The target is a MoaD/ThiS family protein from Micrococcales. Its site comprises strand residues, neighboring loops and the C-terminal tail.

Target sequence: MAMLIRYFAAASAATGIEEETLELERELTLGQLESLLGERHPGDAGSANRSTAGSGGPSGRIGGRRALSDVLTRCSFLRNGAATTDRSTVLAPTDSIDVLPPFAGG

Starting 90-residue minibinder: PPEYAYSLEEYDRLFERQGINFGRDGRRTYRFIERLRRKYGISKDLARIFYYQLYLLKMGIITEEDFEESGLSPEEQEALRRAWEEFKAQ

Predicted structure:
Amino acid sequence: MAMLIRYFAAASAATGIEEETLELERELTLGQLESLLGERHPGDAGSANRSTAGSGGPSGRIGGRRALSDVLTRCSFLRNGAATTDRSTVLAPTDSIDVLPPFAGG
Amino acid sequence: PPEYAYSLEEYDRLFERQGINFGRDGRRTYRFIERLRRKYGISKDLARIFYYQLYLLKMGIITEEDFEESGLSPEEQEALRRAWEEFKAQ
């Protein structure tokens, strides 16, 4: 069964994609999903021994991808179009999840 | 510059799957956007952003506190607050 994950704004920039599908066999909580997505998208700071560029820097940097786990701390989530904030919420493997960083106009 | 700005394409994509697709050439949406443009003296693109943000406010996905972090100018923020009061009255 497949869960659809959609990334917007800073989350899309961190992952480099607009969406992906997770193959899931069982339910998981929103908190577990956050951990799983953070592991899938560690960014340059979470990468192993490739490069030392920007090591240890907390602020966003031009040219490097932020770890998604860092972006997720400020995100809102939609579960099938409805706002979902409780990290213990149980998600079905076929749910659609939108990852929404804070909204900014411009 | 706003760190987390959403493009109009991203707003369109977000609402596509919720069945709340106002469409760029939907007649009801077009008329509402034109009223926003004329009443508040804002660009067409900004009026479309206002429309999406008003809908997000109505759905409870964001709050008025989010306007302060939006990257909008103080004048634009005030216009959006007025539009929200009008939108709620519908």
């Amino acid at each position: 069964m497949a869960m659809l994950i959609r990334y917007f704004a800073a989350a899309s920039a961190a992952t480099g994609i607009e969406e992906e599908t997770l193959e899931l066999e069982r339910e998981l909580t929103l908190g577990q999903l956050e951990s799983l997505l953070g592991e899938r998208h560690p960014g340059d700071a979470g990468s192993a021994n490739r490069s030392t560029a920007g090591s240890g820097g907390p602020s966003g940097r031009i040219g490097g991808r932020r770890a998604l786990s860092d972006v997720l701390t400020r995100c809102s989530f939609l579960r099938n179009g409805a706002a979902t904030t409780d990290r213990s919420t149980v998600l079905a493997p076929t749910d659609s999840i939108d990852v929404l960083p804070p909204f900014a106009g411009g | 510059p706003p760190e987390y700005a959403y493009s109009l394409e991203e707003y369109d994509r977000l609402f596509e799957r919720q069945g709340i697709n106002f469409g760029r050439d939907g007649r009801r949406t077009y008329r509402f956007i034109e009223r926003l443009r004329r009443k508040y003296g804002i660009s067409k693109d900004l009026a479309r952003i206002f429309y999406y943000q008003l809908y997000l406010l109505k759905m409870g996905i964001i709050t008025e506190e989010d306007f302060e972090e939006s990257g909008l100018s103080p004048e634009e923020q005030e216009a959006l607050r007025r539009a929200w009061e009008e939108f709620k009255a519908q």

Initially, binder helix 1 lies against target Arg6, Phe8 and Leu100, while binder loops reach target Phe103 and Ala104 in the tail. All structures and binding outcomes here are computed, and none has been measured. Each step modifies the incumbent, the best design so far. Residues belong to the binder unless assigned to the target.

## Step 1: Glu10Leu/Ile62Arg

After Glu10Leu/Ile62Arg, the modeled interface is plausibly less stable, and the starting design stays. Glu10 hydrogen-bonds to the backbone of target Ala9, and Ile62 rests against target Phe103. The variant cannot be placed reliably. Leucine's inability to form that bond, or a charge replacing a nonpolar contact, could be responsible.

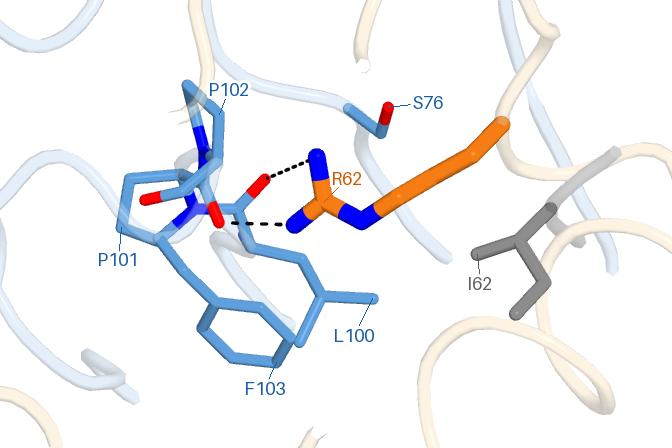
Ile62Arg near target Leu100 and Phe103, with the old side chain gray, the new one orange and target residues blue. Each close-up shows one of several predicted models, with close polar atoms joined by dashes; the text goes by what most predictions agree on, which may be fewer bonds.

## Step 2: Tyr6Glu

With Tyr6Glu, the binder is predicted to bind far less readily, so tyrosine is retained. Tyr6 contacts target Phe8, Ala9, Pro101 and Phe103 and hydrogen-bonds to that proline's backbone. Glutamate yields no dependable pose, probably because it puts a charge among nonpolar groups and removes the ring bridging them.

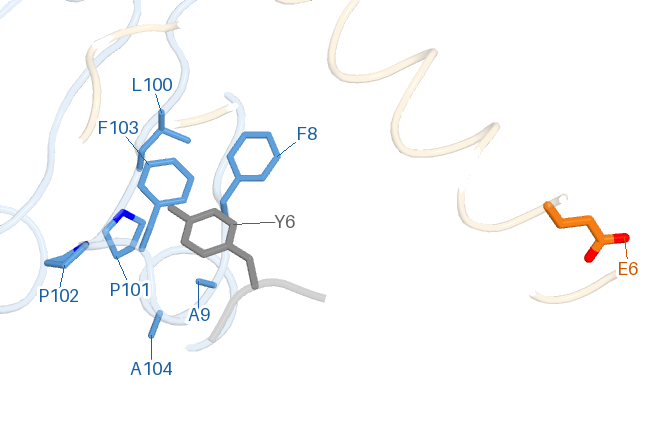
Tyr6Glu overlaid on the earlier pose, with target Phe8, Ala9, Pro101 and Phe103.

## Step 3: Glu10Asp/Gln53Ala/Glu85Arg

Given Glu10Asp/Gln53Ala/Glu85Arg, the variant is expected to surpass the incumbent in binding, and replaces it. Position 10 trades its bond to target Ala9 for packing against target Phe8. In helix 3, Ala53 meets target Phe103, where glutamine made no lasting contact. Ile49 and Leu72 also reach that ring, suggesting that alanine makes room for it, although no substitution is isolated. Arg85 remains outside the interface.

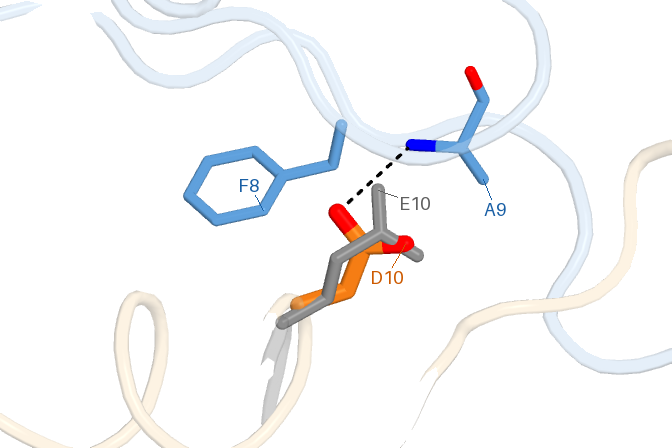
Glu10Asp beside target Phe8 and Ala9.

## Step 4: Tyr4Phe/Leu14Phe/Asp66Ser

Against the incumbent, Tyr4Phe/Leu14Phe/Asp66Ser ranks far lower for predicted binding and is dropped. Beforehand, Tyr4 contacts target Ala10 and Ala13, Leu14 sits against target Phe8 and Leu100, and Asp66 grazes target Phe103. A ring at position 14 may crowd the target's strands, but the variant's placement is too uncertain to tell.

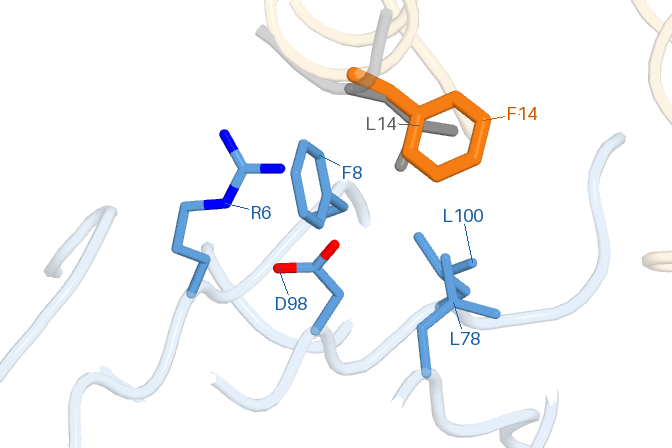
Leu14Phe near target Phe8, Leu78 and Leu100.

## Step 5: Arg17Tyr/Phe67Tyr/Leu80Phe

Arg17Tyr/Phe67Tyr/Leu80Phe weakens predicted binding and is not kept. Arg17 lies near the like-charged target Arg6 and hydrogen-bonds to target Ser96, whereas Tyr17 packs against target Arg6 and Phe8. The pose shifts: Tyr11 and Leu14 gain contact with target Phe103, but positions 49, 53 and 80 lose it and position 67 retains only a trace. Disrupting this pocket may outweigh the new packing.

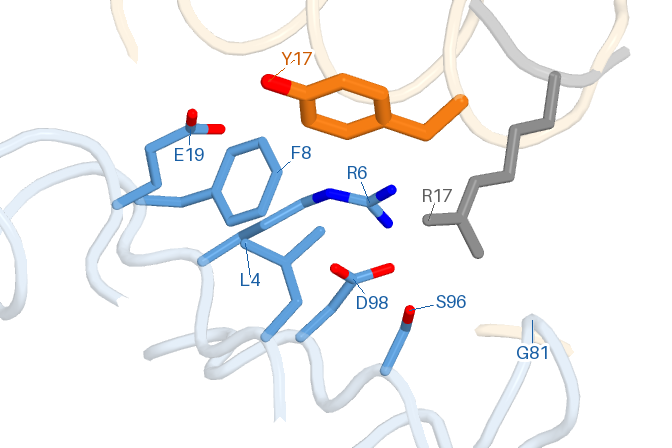
Arg17Tyr near target Arg6, Phe8 and Ser96.

## Step 6: Leu14Trp/Arg17Lys/Ser70Val

In the models, Leu14Trp/Arg17Lys/Ser70Val appears to compromise binding severely and is discarded. No convincing complex emerges. Lysine preserves the charge at 17, but tryptophan may overfill leucine's place on target Phe8 and Leu100. Branched valine could also distort the loop where Ser70 forms backbone hydrogen bonds with target Ala104, Gly105 and Gly106.

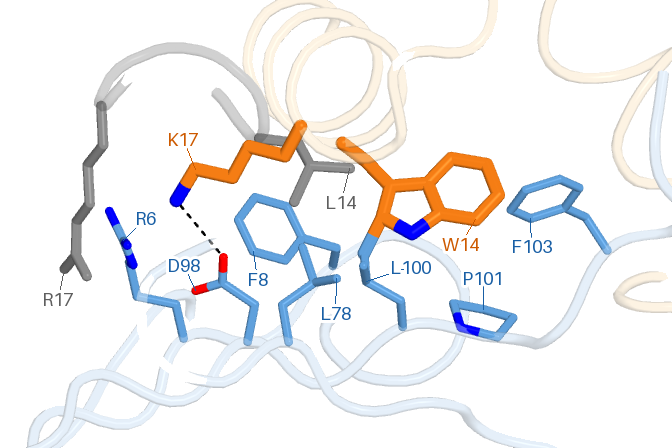
Leu14Trp/Arg17Lys near target Arg6, Phe8 and Leu100.

## Step 7: Asp45Glu

After Asp45Glu, the modeled interface is plausibly more stable, and the variant becomes the incumbent. Neither acid at this helix 3 position touches the target consistently, so contacts do not explain the gain.

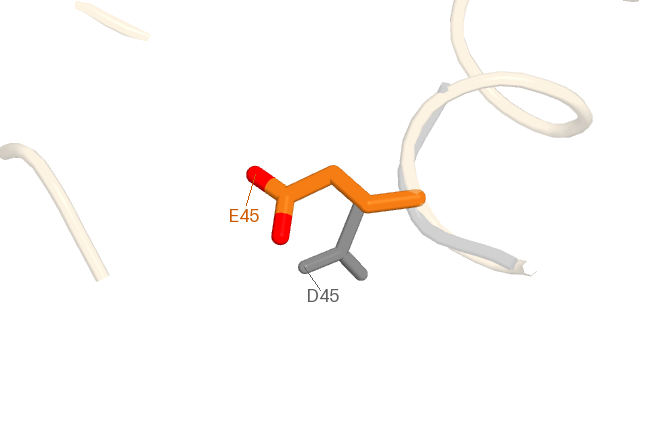
Asp45Glu, with no target residue close enough to draw.

## Step 8: Arg13Met/Leu14Met/Arg17Leu

Carrying Arg13Met/Leu14Met/Arg17Leu, the binder is predicted to bind far less readily, and the incumbent stands. Arg13 forms a salt bridge with target Glu18 and hydrogen-bonds to the backbones of target Tyr7 and Glu18. Methionine's side chain can do neither, which may explain the unresolved pose. Altered packing at Leu14 could contribute, while Arg17 has only marginal contacts to lose.

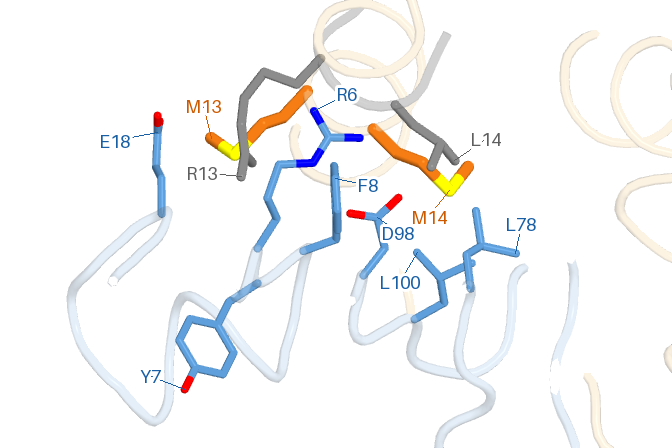
Arg13Met/Leu14Met overlaid on the earlier pose, with target Tyr7, Phe8, Glu18 and Leu100.

## Step 9: Tyr4Phe/Ile62Trp

Given Tyr4Phe/Ile62Trp, binding is expected to fall far short of the incumbent's, and neither is kept. Position 4 leaves target Ala10 and Arg66 and only brushes target Phe103. Trp62 maintains contact with that ring, but Ser70 loses its backbone bonds to target Ala104 and Gly106. Either the missing hydroxyl or the larger indole might unsettle the tail.

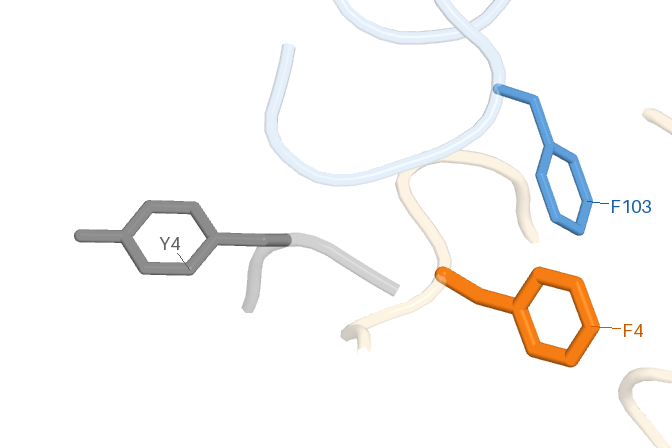
Tyr4Phe near target Phe103, with the old binder overlaid on the new pose.

## Step 10: Ile62Gly

Benchmarked against the incumbent, Ile62Gly ranks far lower for predicted binding and is rejected. Glycine removes a side chain that rests on target Phe103, and no reliable pose remains. This single substitution suggests that isoleucine supplies important packing, loop rigidity or both.

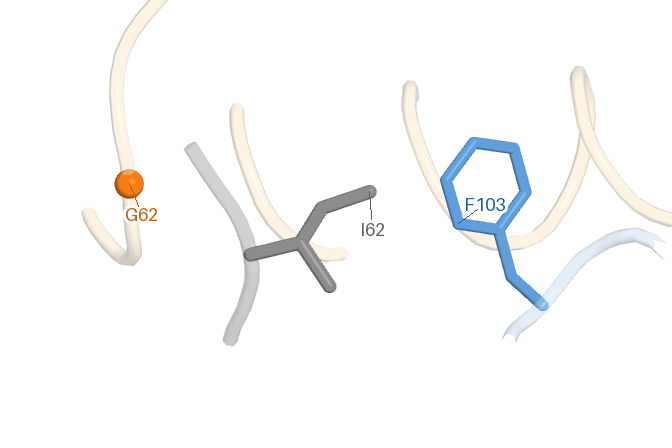
Ile62Gly overlaid on the earlier pose, with target Phe103.

## Step 11: Arg13Tyr/Arg17His/Leu56Met

Arg13Tyr/Arg17His/Leu56Met greatly weakens predicted binding and is set aside. The variant's position on the target is uncertain. Tyrosine cannot reproduce the salt bridge to target Glu18, and methionine may fit target Phe103 less well than Leu56 does. The effect at peripheral position 17 cannot be separated.

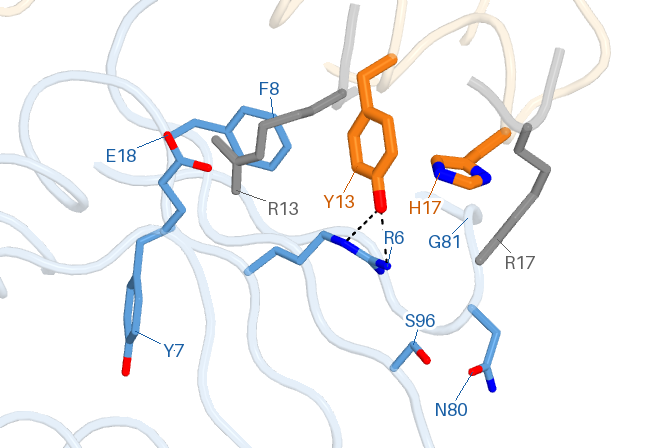
Arg13Tyr/Arg17His near target Arg6, Phe8, Glu18 and Ser96.

## Step 12: Tyr4Met/Arg13Thr

By prediction, Tyr4Met/Arg13Thr appears to impair binding sharply, so the incumbent remains. Met4 contacts target Ala13 instead of target Ala10 and Arg66. Thr13 still touches target Phe8 but lacks arginine's salt bridge and hydrogen bonds, and Asp10 loses a backbone bond to target Ala9 present in the incumbent. Packing alone seems insufficient here, though both substitutions may contribute.

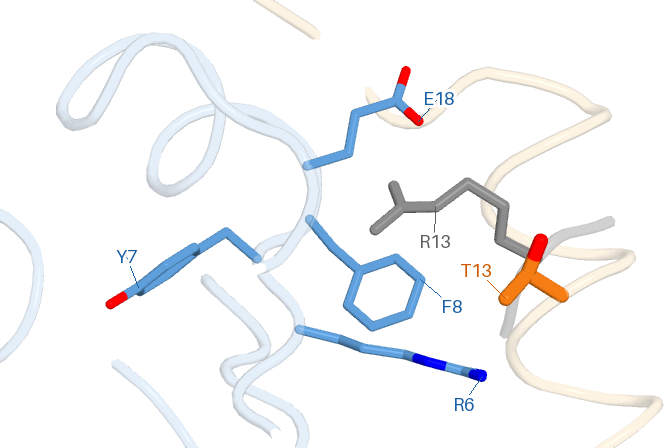
Arg13Thr near target Arg6, Tyr7, Phe8 and Glu18.

## Step 13: Leu8Asp/Glu69Arg

After Leu8Asp/Glu69Arg, the modeled interface is plausibly more stable, and both are carried forward. Position 8 in helix 1 has no persistent target contact, and loop position 69 only skims target Arg74, Pro102 and Gly106, before and after. Gln18 gains a hydrogen bond to the backbone of target Gly81, but the substituted residues' own contacts offer no explanation.

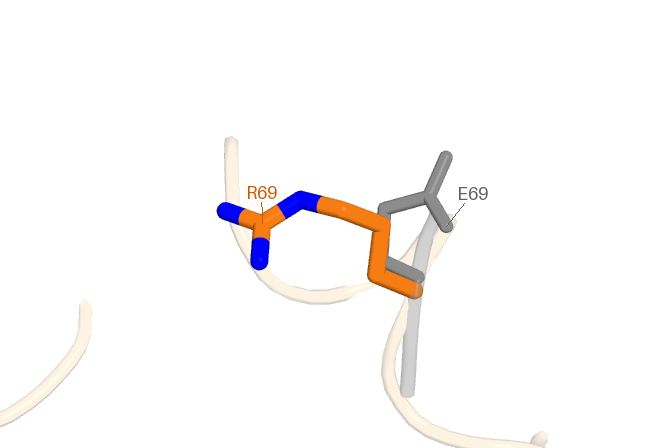
Glu69Arg, with no target residue near enough to draw.

## Step 14: Phe67Gln/Ser70His

With Phe67Gln/Ser70His, the binder is expected to bind much less readily, and the pair is dropped. Both loop positions lose target Phe103, as do Ala53, Leu72 and Leu80. His70 lies against target Arg74 and Pro102, without serine's backbone bonds to the tail. Removing an aromatic wall while enlarging position 70 probably dismantles the pocket.

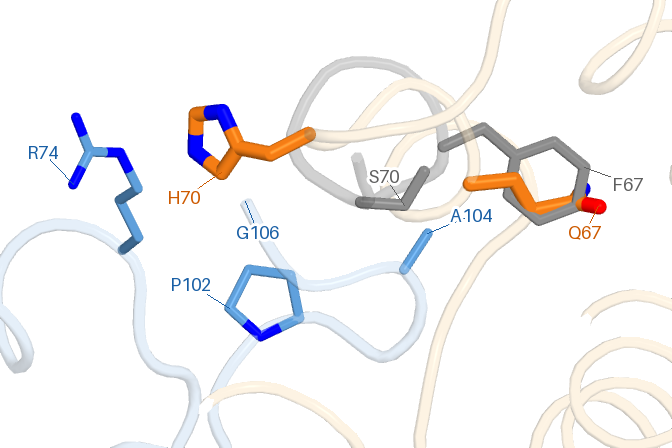
Phe67Gln/Ser70His near target Arg74, Pro102, Ala104 and Gly106, with the old binder overlaid on the new pose.

## Step 15: Ala5Lys/Asp10Ser

Given Ala5Lys/Asp10Ser, the variant is expected to fall far below the incumbent in binding and is discarded. Ala5 grazes target Ala9, while Asp10 bonds to that residue's backbone and contacts target Phe8. Serine may be too short, or lysine too large, but there is no trustworthy pose to distinguish these possibilities.

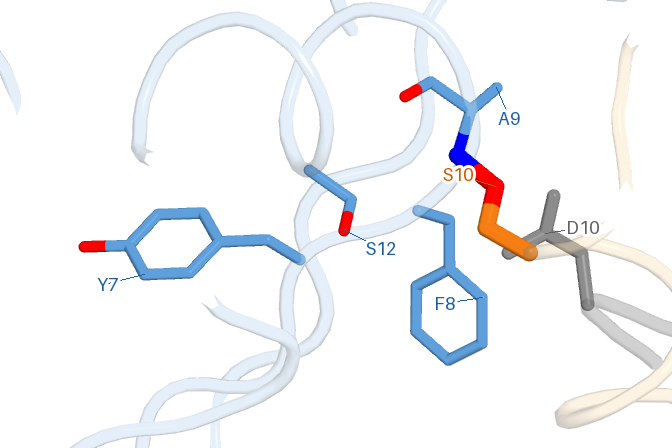
Asp10Ser near target Phe8, Ala9 and Ser12.

## Step 16: Arg13Lys/Arg69Asn/Gly71Leu

Compared with the incumbent, Arg13Lys/Arg69Asn/Gly71Leu ranks far lower for predicted binding and is not retained. Lys13 keeps the salt bridge to target Glu18 but loses the hydrogen bonds to target Arg6 and Tyr7. At previously marginal positions, the Asn69 backbone bonds to target Arg74 and the Leu71 backbone to target Ala104 and Gly105. However, Leu56 and Ser70 lose target Phe103, and the new bonds apparently do not compensate.

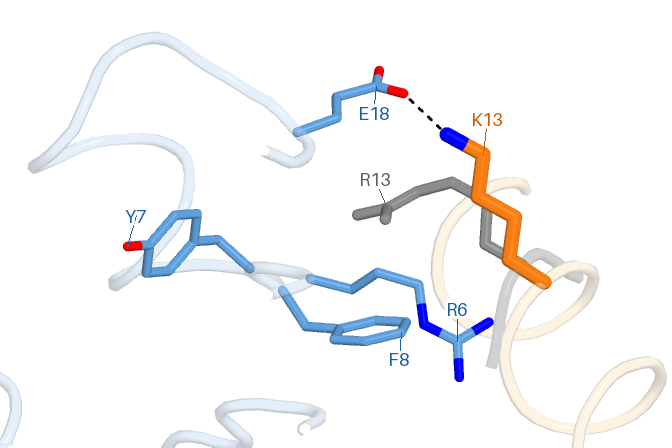
Arg13Lys near target Arg6, Tyr7, Phe8 and Glu18.

## Final design and target preferences

The best design carries Leu8Asp/Glu10Asp/Asp45Glu/Gln53Ala/Glu69Arg/Glu85Arg. It ranks far above the start for predicted binding, with a confidently modeled interface.

Final sequence: PPEYAYSDEDYDRLFERQGINFGRDGRRTYRFIERLRRKYGISKELARIFYYALYLLKMGIITEEDFERSGLSPEEQEALRRAWREFKAQ

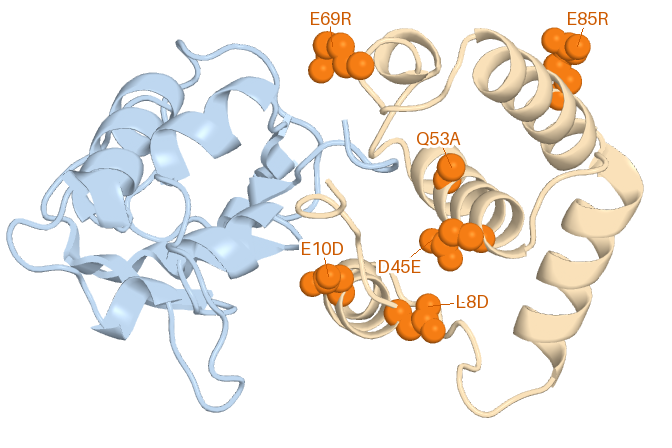
The final complex, with the target pale blue, the binder pale orange and side chains that differ from the start as orange spheres.

The predictions favor a largely nonpolar pocket around target Phe103, formed by Tyr6, Ile49, Ala53, Leu56, Ile62, Phe67, Leu72 and Leu80. Single substitutions support an aromatic residue at 6 and an aliphatic one at 62. Evidence for small residues at 53 and at 70, whose backbone pairs with the tail, comes only from combined changes.

Around the target's strands and adjacent loops, the models favor Tyr4 for its ring and hydrogen bond to target Arg66, a short acid at 10, arginine at 13 for both charge and hydrogen bonding, and a moderately sized leucine at 14. These preferences also rest on combined substitutions. The predictions argue against an acid at 6, glycine at 62, extra bulk at 14 or 70, replacement of Arg13, and new peripheral contacts gained at the expense of enclosing target Phe103.